The target is 4a-hydroxytetrahydrobiopterin dehydratase: MLMNLAEISKRMQRLKGWALEQNSIEKIFEFSSFKRAINFVNQVADIAENKEHHPDMIISYRIVRLSLSTHSEKTVTEKDFEVAEEIDKISL

The starting antibody Fv, with its heavy chain (HC) and light chain (LC) each numbered sequentially: VH: QVQLVESGGVVVQPGGSLRLSCAASGFTILLSNVHWVRQAPGKGLEWVSLIEALAGRTHYSDSVKGRFTISRDNSKNSLYLQMNSLRTEDTALYYCAKPGSSGFGISALGAWGQGTLVTVSS VL: QSVLTQPPSASGTPGQRVTISCSGSSANVGGLFLNWYQHLPGTAPKLLIYSIDKRPSGVPDRFSGSKSGTSASLAISGLQSEDEADYYCAAALGTFTLVFGGGTKLTVL

In silico complex, binder last:
């Protein structure tokens, strides 16, 4: 479902430190160790499987960059925000 | 055609204030993450500030925090940098810049202005 | 403290391959997207490489990027006289902040 700019703005305000790119929302996460980063990635994977909506993930040592977009719509949708909001609930 | 044009750079005394402008065309500034980057004479590039698309949250380098304020005027499609308590080390060519094509991420600055020169000297 | 370290200068002759390094900590180079900029004096900086090894449209394929551990490299093959410029690596420090390396002045002999 396409979102208007007012809806996107409201959803961005509810997120914790996600950046809006033209077609995606993204966030960089830093961890104290590689194992903590991998544990976080596994929790993200559980959310993504449950929501049937998967972020792009780049994992480098203890840094994880997540990017969410709805490729079929070539933009951000409700699905992207739903997944991002669940990710923000993960205890770091 | 994306264009960014900076203006307002002049000679100013230490302790003074100055506002820089960046006029945008070919894109909507409200929908873009827009940055200021500077280069002091004989030095490298230094990131200064960012205003986020839509939400308009602002971010600053430690070197300018508390002295500089980034803002935008959506009706004029323009970005501003208010510089207060200026120091000689703020002397630099100031660029506005934004992410380029889709897929670059907000930190990969694909579009730049030509810069405006600020000189802080007594 | 996140610092990106580049050699202050590099040189080569036309047709050669030159590499420019960018080293940092696990918090910037080792873990994040790294970008390269070409800066010809008197012009705006130009994005040369993004996301470690990707080229924007219009950048020749003789420019390439790579990463190993906490060190990134820009490689220029088939060096040309117009490649004489300053080159900067840059990385995000978290989602909203950037840091640039000190820059490398490349001289084409």
């Amino acid at each position: 479902m396409l979102m208007n700019l007012a809806e996107i703005s409201k959803r961005m305000q509810r997120l914790k430190g996600w950046a809006l790119e033209q077609n995606s929302i993204e966030k960089i996460f830093e961890f104290s160790s590689f194992k903590r980063a991998i544990n976080f990635v596994n929790q993200v994977a559980d959310i993504a499987e449950n929501k049937e909506h998967h972020p792009d993930m780049i994992i480098s040592y203890r840094i994880v960059r997540l990017s969410l977009s709805t490729h079929s719509e070539k933009t951000v949708t409700e699905k992207d925000f739903e997944v991002a909001e669940e990710i923000d609930k993960i205890s770091l | 055609q994306v264009q960014l044009v900076e203006s307002g750079g002049v000679v100013v005394q230490p302790g003074g204030s100055l506002r820089l402008s960046c006029a945008a065309s070919g894109f909507t500034i409200l929908l873009s993450n827009v940055h200021w980057v500077r280069q002091a004479p004989g030095k490298g590039l230094e990131w200064v500030s960012l205003i986020e698309a839509l939400a308009g949250r602002t971010h600053y380098s430690d070197s300018v925090k508390g002295r500089f304020t980034i803002s935008r005027d959506n009706s004029k499609n323009s970005l501003y940098l208010q510089m207060n308590s200026l120091r000689t080390e703020d002397t630099a060519l100031y660029y506005c810049a934004k992410p380029g094509s889709s897929g670059f991420g907000i930190s990969a600055l694909g579009a730049w202005g030509q810069g405006t020169l600020v000189t802080v000297s007594s | 403290q996140s610092v990106l370290t580049q050699p202050p200068s590099a040189s080569g002759t036309p047709g050669q391959r030159v590499t420019i390094s960018c080293s940092g900590s696990s918090a910037n180079v080792g873990g994040l997207f790294l970008n390269w900029y070409q800066h010809l004096p008197g012009t705006a900086p130009k994005l040369l490489i993004y996301s470690i090894d990707k080229r924007p449209s219009g950048v020749p394929d003789r420019f390439s990027g790579s990463k190993s551990g906490t060190s990134a490299s820009l490689a220029i093959s088939g060096l040309q006289s117009e490649d004489e410029a300053d080159y900067y690596c840059a990385a995000a420090l978290g989602t909203f902040t950037l840091v640039f390396g000190g820059g490398t002045k490349l001289t084409v002999l």

Every structure and every effect on binding described here is a computed prediction, not a measurement.

Does LC p.Gly31Arg do anything to binding at all? Yes, it is predicted to strengthen it. Gly31, in CDR-L1, only grazes the target's Ser60, whereas arginine lies against both Ser60 and Tyr61. LC Phe33 also picks up a contact with target Ile63. The long side chain probably helps by covering surface that glycine cannot reach. This candidate becomes the reference, the design on which further edits are made.

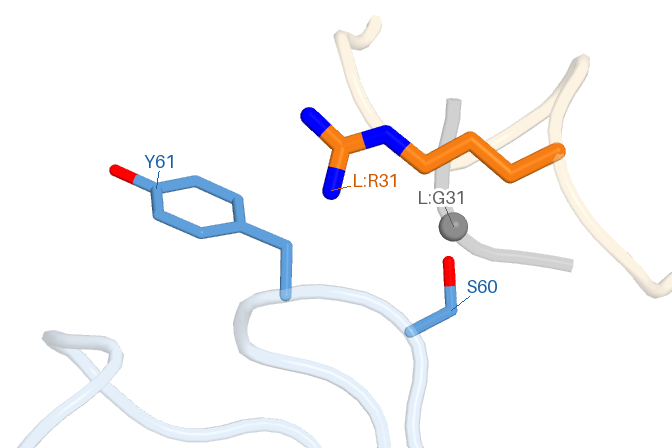
LC p.Gly31Arg beside target Ser60 and Tyr61, with the old binder laid onto the new pose; in the close-ups, the old side chain is gray, the new one orange and target residues blue. The close-ups each come from a single predicted structure, whose polar contacts are dashed; some don't hold up in repeat predictions, and the text doesn't count them.

Does HC p.Pro99His sacrifice binding strength? Yes, a great deal of predicted strength is lost. Pro99, in CDR-H3, rests against target Glu21. Histidine keeps that contact and adds a hydrogen bond, but the pose shifts and HC Ile106 loses touch with target Ala19. Proline's compact, rigid ring may hold the loop in a shape that is worth more than the new bond. The edit is dropped.

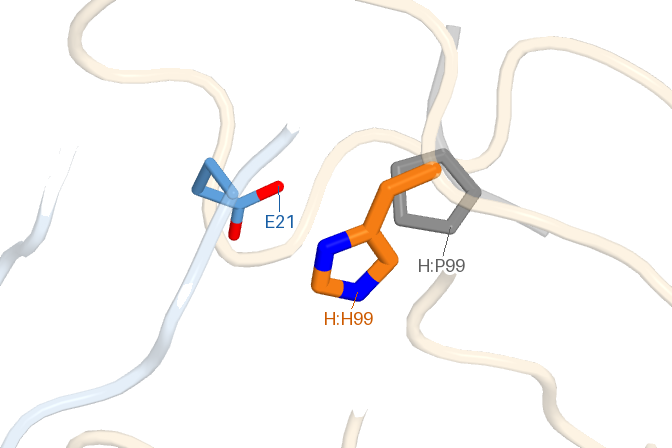
HC p.Pro99His with target Glu21.

How would HC p.Ile106Pro together with LC p.Arg31Gly change engagement with the target? The pair sharply weakens modelled engagement. In the reference, Ile106 of CDR-H3 sits against target Ala19 and Glu21 while its backbone hydrogen-bonds to Glu26, and Arg31 covers Ser60 and Tyr61. The candidate has no reliable pose. Proline lacks a backbone NH to donate, and the starting design docks with Gly31, so suspicion falls mainly on the HC edit, although both change at once. Neither is kept.

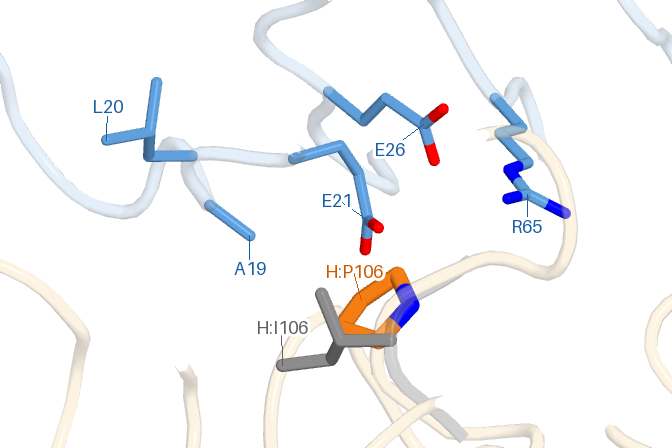
HC p.Ile106Pro with target Ala19, Leu20, Glu21, Glu26 and Arg65.

What happens to affinity when LC p.Phe96Leu is introduced? Predicted affinity falls steeply. Phe96, in CDR-L3, lies over the target's Gly17 and Ala19, and with leucine the binder cannot be placed with confidence. Such small residues leave the target's backbone exposed, and a flat aromatic ring plausibly covers it better than a shorter, branched side chain. Phe96 stays.

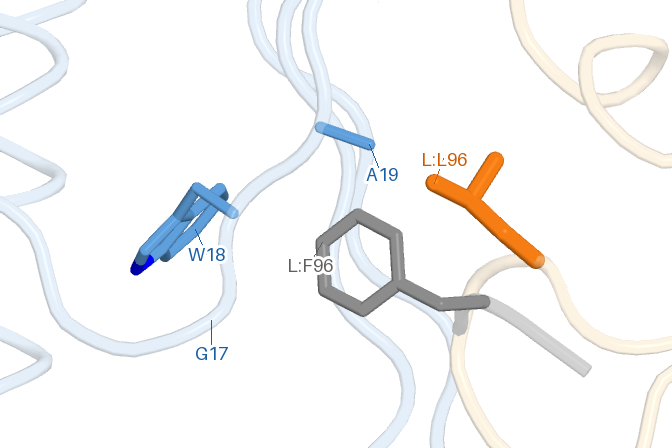
LC p.Phe96Leu with target Gly17, Trp18 and Ala19.

Does HC p.Leu54Tyr make this a better or a worse binder? A much worse one, according to the prediction. Leu54, in CDR-H2, nestles between Ile8 and Ser9 on a target helix and Leu20 on a strand. With tyrosine, no convincing pose emerges. The likely trouble is that a long, rigid ring with a polar tip fits poorly in this largely nonpolar nook. The reference is unchanged.

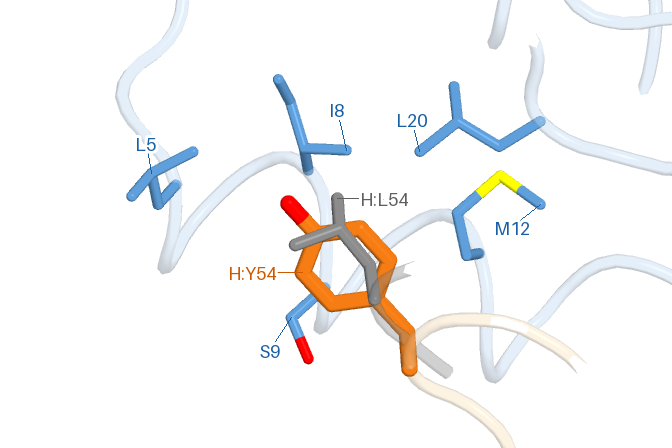
HC p.Leu54Tyr with target Leu5, Ile8, Ser9, Met12 and Leu20.

Can LC p.Asn28Tyr be regarded as beneficial for engagement? No, it is computed to make little difference. Asn28, in CDR-L1, only brushes target Glu30, Tyr61, Arg62 and Ile63. Tyrosine hydrogen-bonds to Glu30 and settles against both it and Ile63. These closer contacts do not explain why nothing is gained, and the edit is not carried forward.

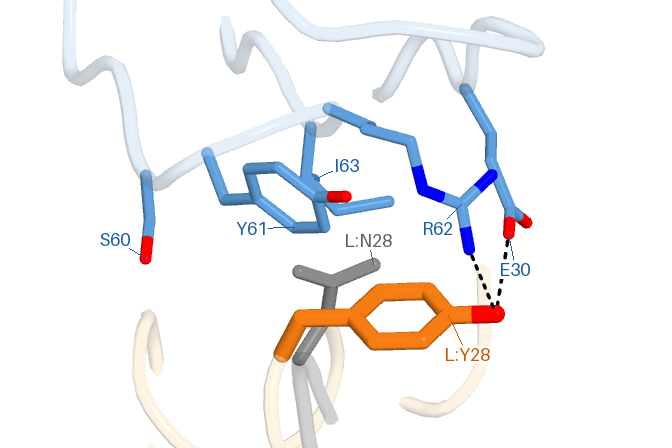
LC p.Asn28Tyr with target Glu30, Ser60, Tyr61, Arg62 and Ile63.

Does HC p.Ala55Ile have any effect on binding? Yes, the modelled binding is stronger. Ala55, in CDR-H2, scarcely reaches target Gln13, while isoleucine leans on Ser9 and Met12 of the same helix. The larger hydrophobic side chain seems to extend the patch begun by HC Leu54, and the design improves even though LC Phe33 loses its contacts with target Ile58 and Ile63. This is the new reference.

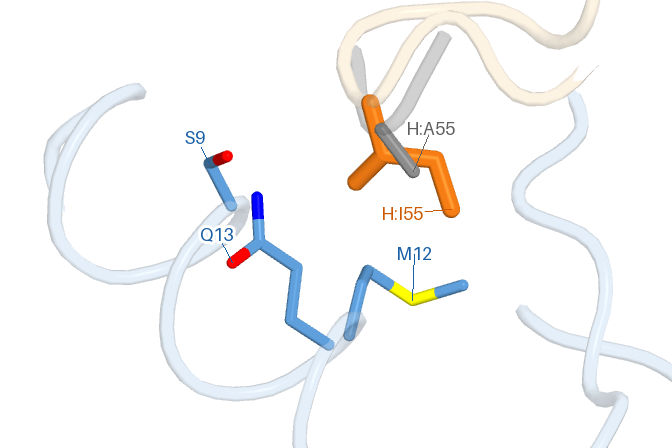
HC p.Ala55Ile with target Ser9, Met12 and Gln13.

Does LC p.Gly94Tyr cost binding strength? Yes, the predicted cost is large. Gly94, in CDR-L3, makes only glancing contact with target Ile28, and tyrosine finds no lasting partner on the target. Over on the other chain, HC Arg57 loses its hydrogen bond to the backbone of target Trp18. The bulky ring may disturb how the loops sit while offering nothing in return. It is discarded.

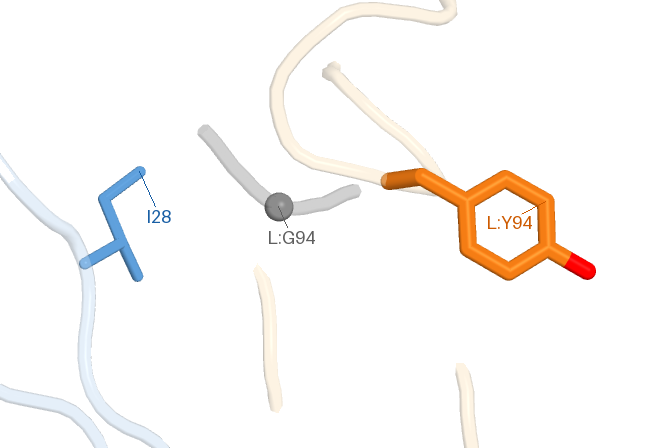
LC p.Gly94Tyr with target Ile28.

How would LC p.Thr95Met alter the binder's engagement? It is expected to weaken it. Thr95, in CDR-L3, hydrogen-bonds to the backbone of target Ile28. Methionine touches Glu26 and Ile28 but has no hydroxyl to make that bond. Elsewhere, HC Ala53 gains contact with target Leu20, LC Leu32 loses target Ile58, and LC Arg31 comes close to the similarly charged target Arg62. The lost bond and the repulsion probably outweigh the added packing, and Thr95 is retained.

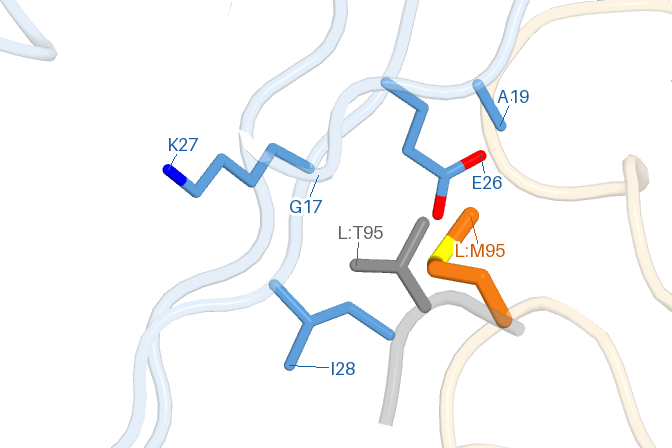
LC p.Thr95Met with target Gly17, Ala19, Glu26, Lys27 and Ile28.

What happens to affinity with both HC p.Leu31Tyr and HC p.Leu54Asn? Computed affinity drops a long way. Leu31, in CDR-H1, touches target Leu5, and Leu54 now contacts Leu5, Ile8, Ser9 and Leu20. The candidate has no trustworthy pose. Adding bulk at one position and polarity at the other could spoil this hydrophobic cluster, but the blame cannot be divided between them. Both leucines stay.

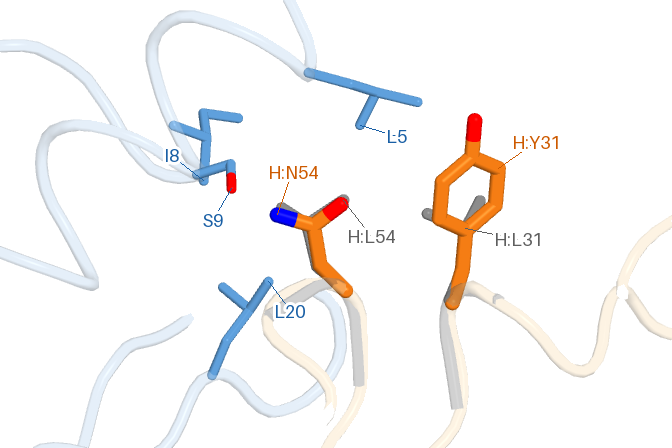
HC p.Leu54Asn and HC p.Leu31Tyr with target Leu5, Ile8, Ser9 and Leu20, the variant laid onto the earlier design's pose.

Would LC p.Asn28Asp combined with LC p.Gly94Tyr give a better or a worse binder? A far worse one is predicted. In the current reference, Asn28 touches and hydrogen-bonds to target Glu30, while Gly94 skims Ile28. With both edits, the docking becomes uncertain. Aspartate would put a negative charge beside Glu30, but Tyr94 is already very damaging alone, so any harm from Asp28 remains unproven. The pair is set aside.

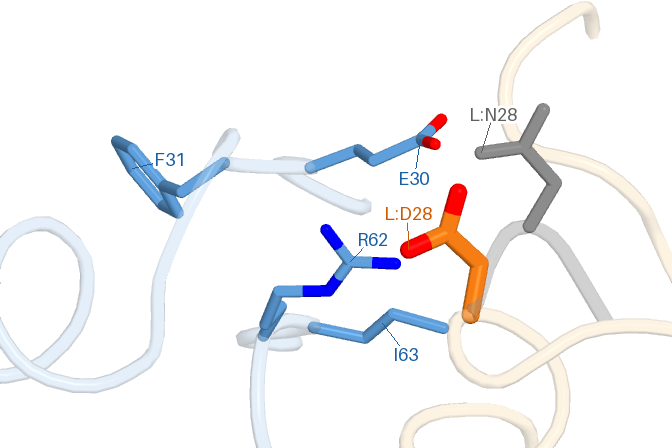
LC p.Asn28Asp with target Glu30, Phe31, Arg62 and Ile63, the variant laid onto the earlier design's pose.

Can HC p.Ile55Glu with HC p.Pro99Arg be counted as beneficial? No, the combination is highly detrimental in the model. Ile55 had rested on target Ser9 and Met12, and Pro99 on Glu21, but the candidate yields no dependable pose. Glutamate brings charge to a spot where a hydrophobic residue helped. Arginine might pair with Glu21, yet like histidine it removes the proline ring. Either edit could be responsible, and neither goes forward.

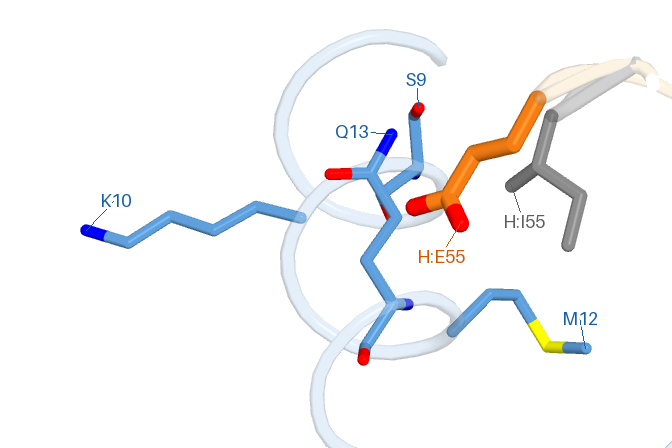
HC p.Ile55Glu with target Ser9, Lys10, Met12 and Gln13, the variant laid onto the earlier design's pose.

Do HC p.Leu54Tyr and LC p.Leu32Val together do anything to binding? Yes, they greatly weaken predicted binding. This time Tyr54 can be placed, and it keeps target Leu5 and Leu20 but gives up Ile8 and Ser9. Valine, in CDR-L1, touches target Ile58 and Ser60 just as leucine does, and LC Phe33 regains Ile58 and Ile63. Tyr54 is the likelier cause, since it also fares badly alone, while valine's own effect is unknown. The reference stands.

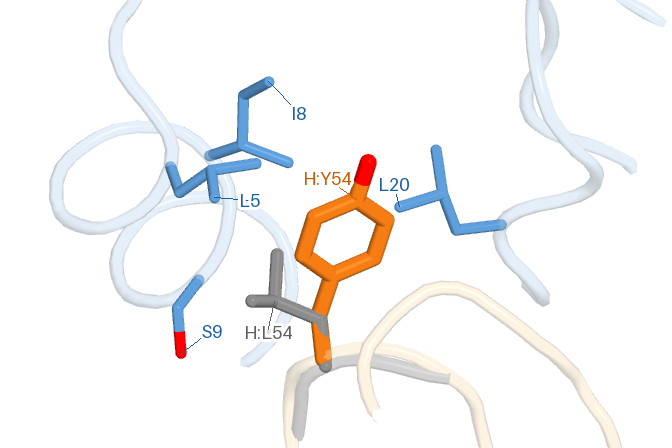
HC p.Leu54Tyr with target Leu5, Ile8, Ser9 and Leu20.

Does pairing HC p.Ser101Gly with LC p.Gly94Asn sacrifice binding strength? No, predicted strength improves. Ser101, in CDR-H3, hardly meets target Gln22, whereas glycine hydrogen-bonds through its backbone to Glu21, perhaps because its flexibility lets the loop turn toward that residue. Asn94 only grazes target Ile28, as glycine did, so this position can take a modest side chain. The new bond is a plausible source of the gain, but neither edit is tested alone. Both enter the reference.

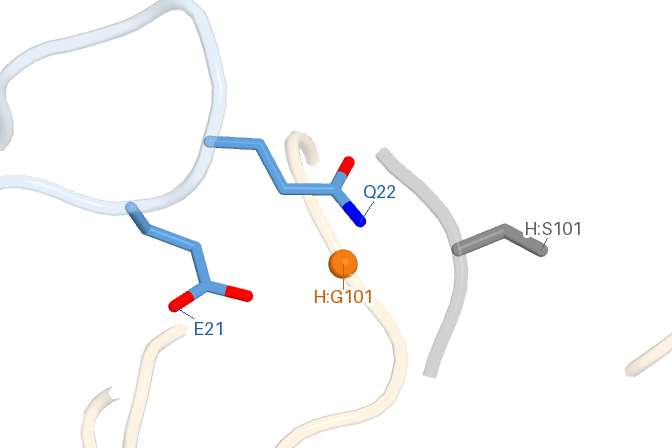
HC p.Ser101Gly with target Glu21 and Gln22.

How would HC p.Ala108Gly change engagement? It leaves modelled engagement about the same. Neither alanine nor glycine at this CDR-H3 position keeps in contact with the target, so the missing methyl group apparently matters little. The edit is not adopted.

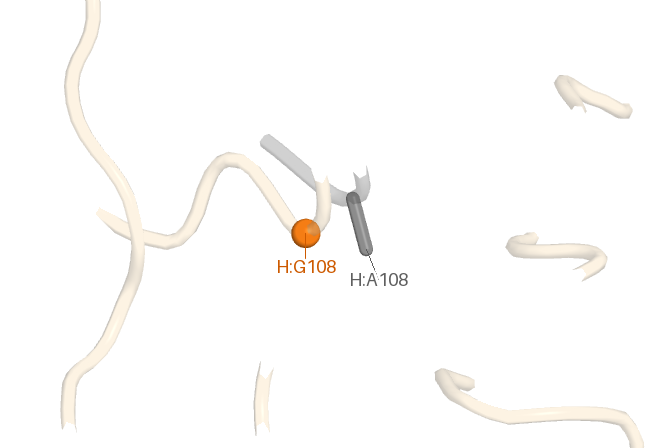
HC p.Ala108Gly, with no target residue near enough to be drawn.

The best design overall carries HC p.Ala55Ile, HC p.Ser101Gly, LC p.Gly31Arg and LC p.Gly94Asn. It is predicted to bind far better than the starting design, with a confidently modelled interface.

Its sequence is: VH: QVQLVESGGVVVQPGGSLRLSCAASGFTILLSNVHWVRQAPGKGLEWVSLIEALIGRTHYSDSVKGRFTISRDNSKNSLYLQMNSLRTEDTALYYCAKPGGSGFGISALGAWGQGTLVTVSS VL: QSVLTQPPSASGTPGQRVTISCSGSSANVGRLFLNWYQHLPGTAPKLLIYSIDKRPSGVPDRFSGSKSGTSASLAISGLQSEDEADYYCAAALNTFTLVFGGGTKLTVL

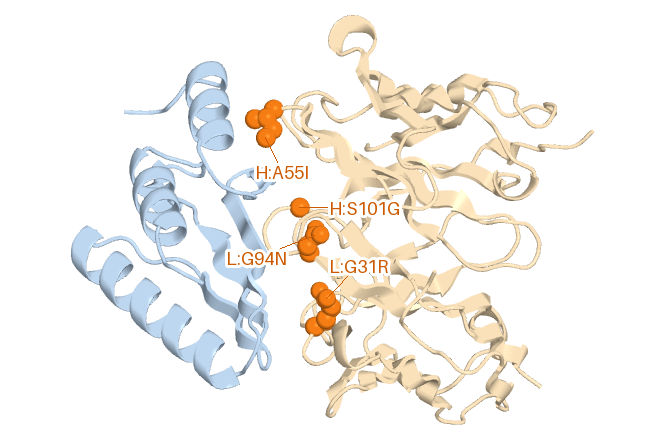
The whole final complex, with the target pale blue, the binder pale orange and side chains that differ from the start as orange spheres.

So what does this target want from a binder? Along its helix from Leu5 to Gln13, and at nearby Leu20, the predictions favor aliphatic side chains: leucine at HC 31 and 54, and isoleucine at HC 55. Around target Glu21 they favor a CDR-H3 with Pro99 and Ile106 for packing, and with Gly101, Ser102, Gly103 and Ile106 making hydrogen bonds, largely through the backbone.

The favored design also hydrogen-bonds to the target's own backbone, with HC Asn33 at Leu20, HC Arg57 at Trp18 and LC Thr95 at Ile28. It lays the aromatic ring of LC Phe96 over target Gly17 to Ala19, and sets LC Leu32 and Phe33 against the strand surface around Ile58. Arginine is preferred to glycine at LC 31, although its packing is no longer evident in the final model.

The predictions argue against tyrosine at HC 54 or LC 94, replacing HC Pro99, trading the ring of LC Phe96 for leucine, and giving up the hydroxyl of LC Thr95. More tentatively, since the evidence comes from paired edits, they discourage proline at HC 106 and polar or charged residues facing the helix. Extra contacts alone are no guarantee: the predictions favor them where the existing pose and backbone hydrogen bonds survive.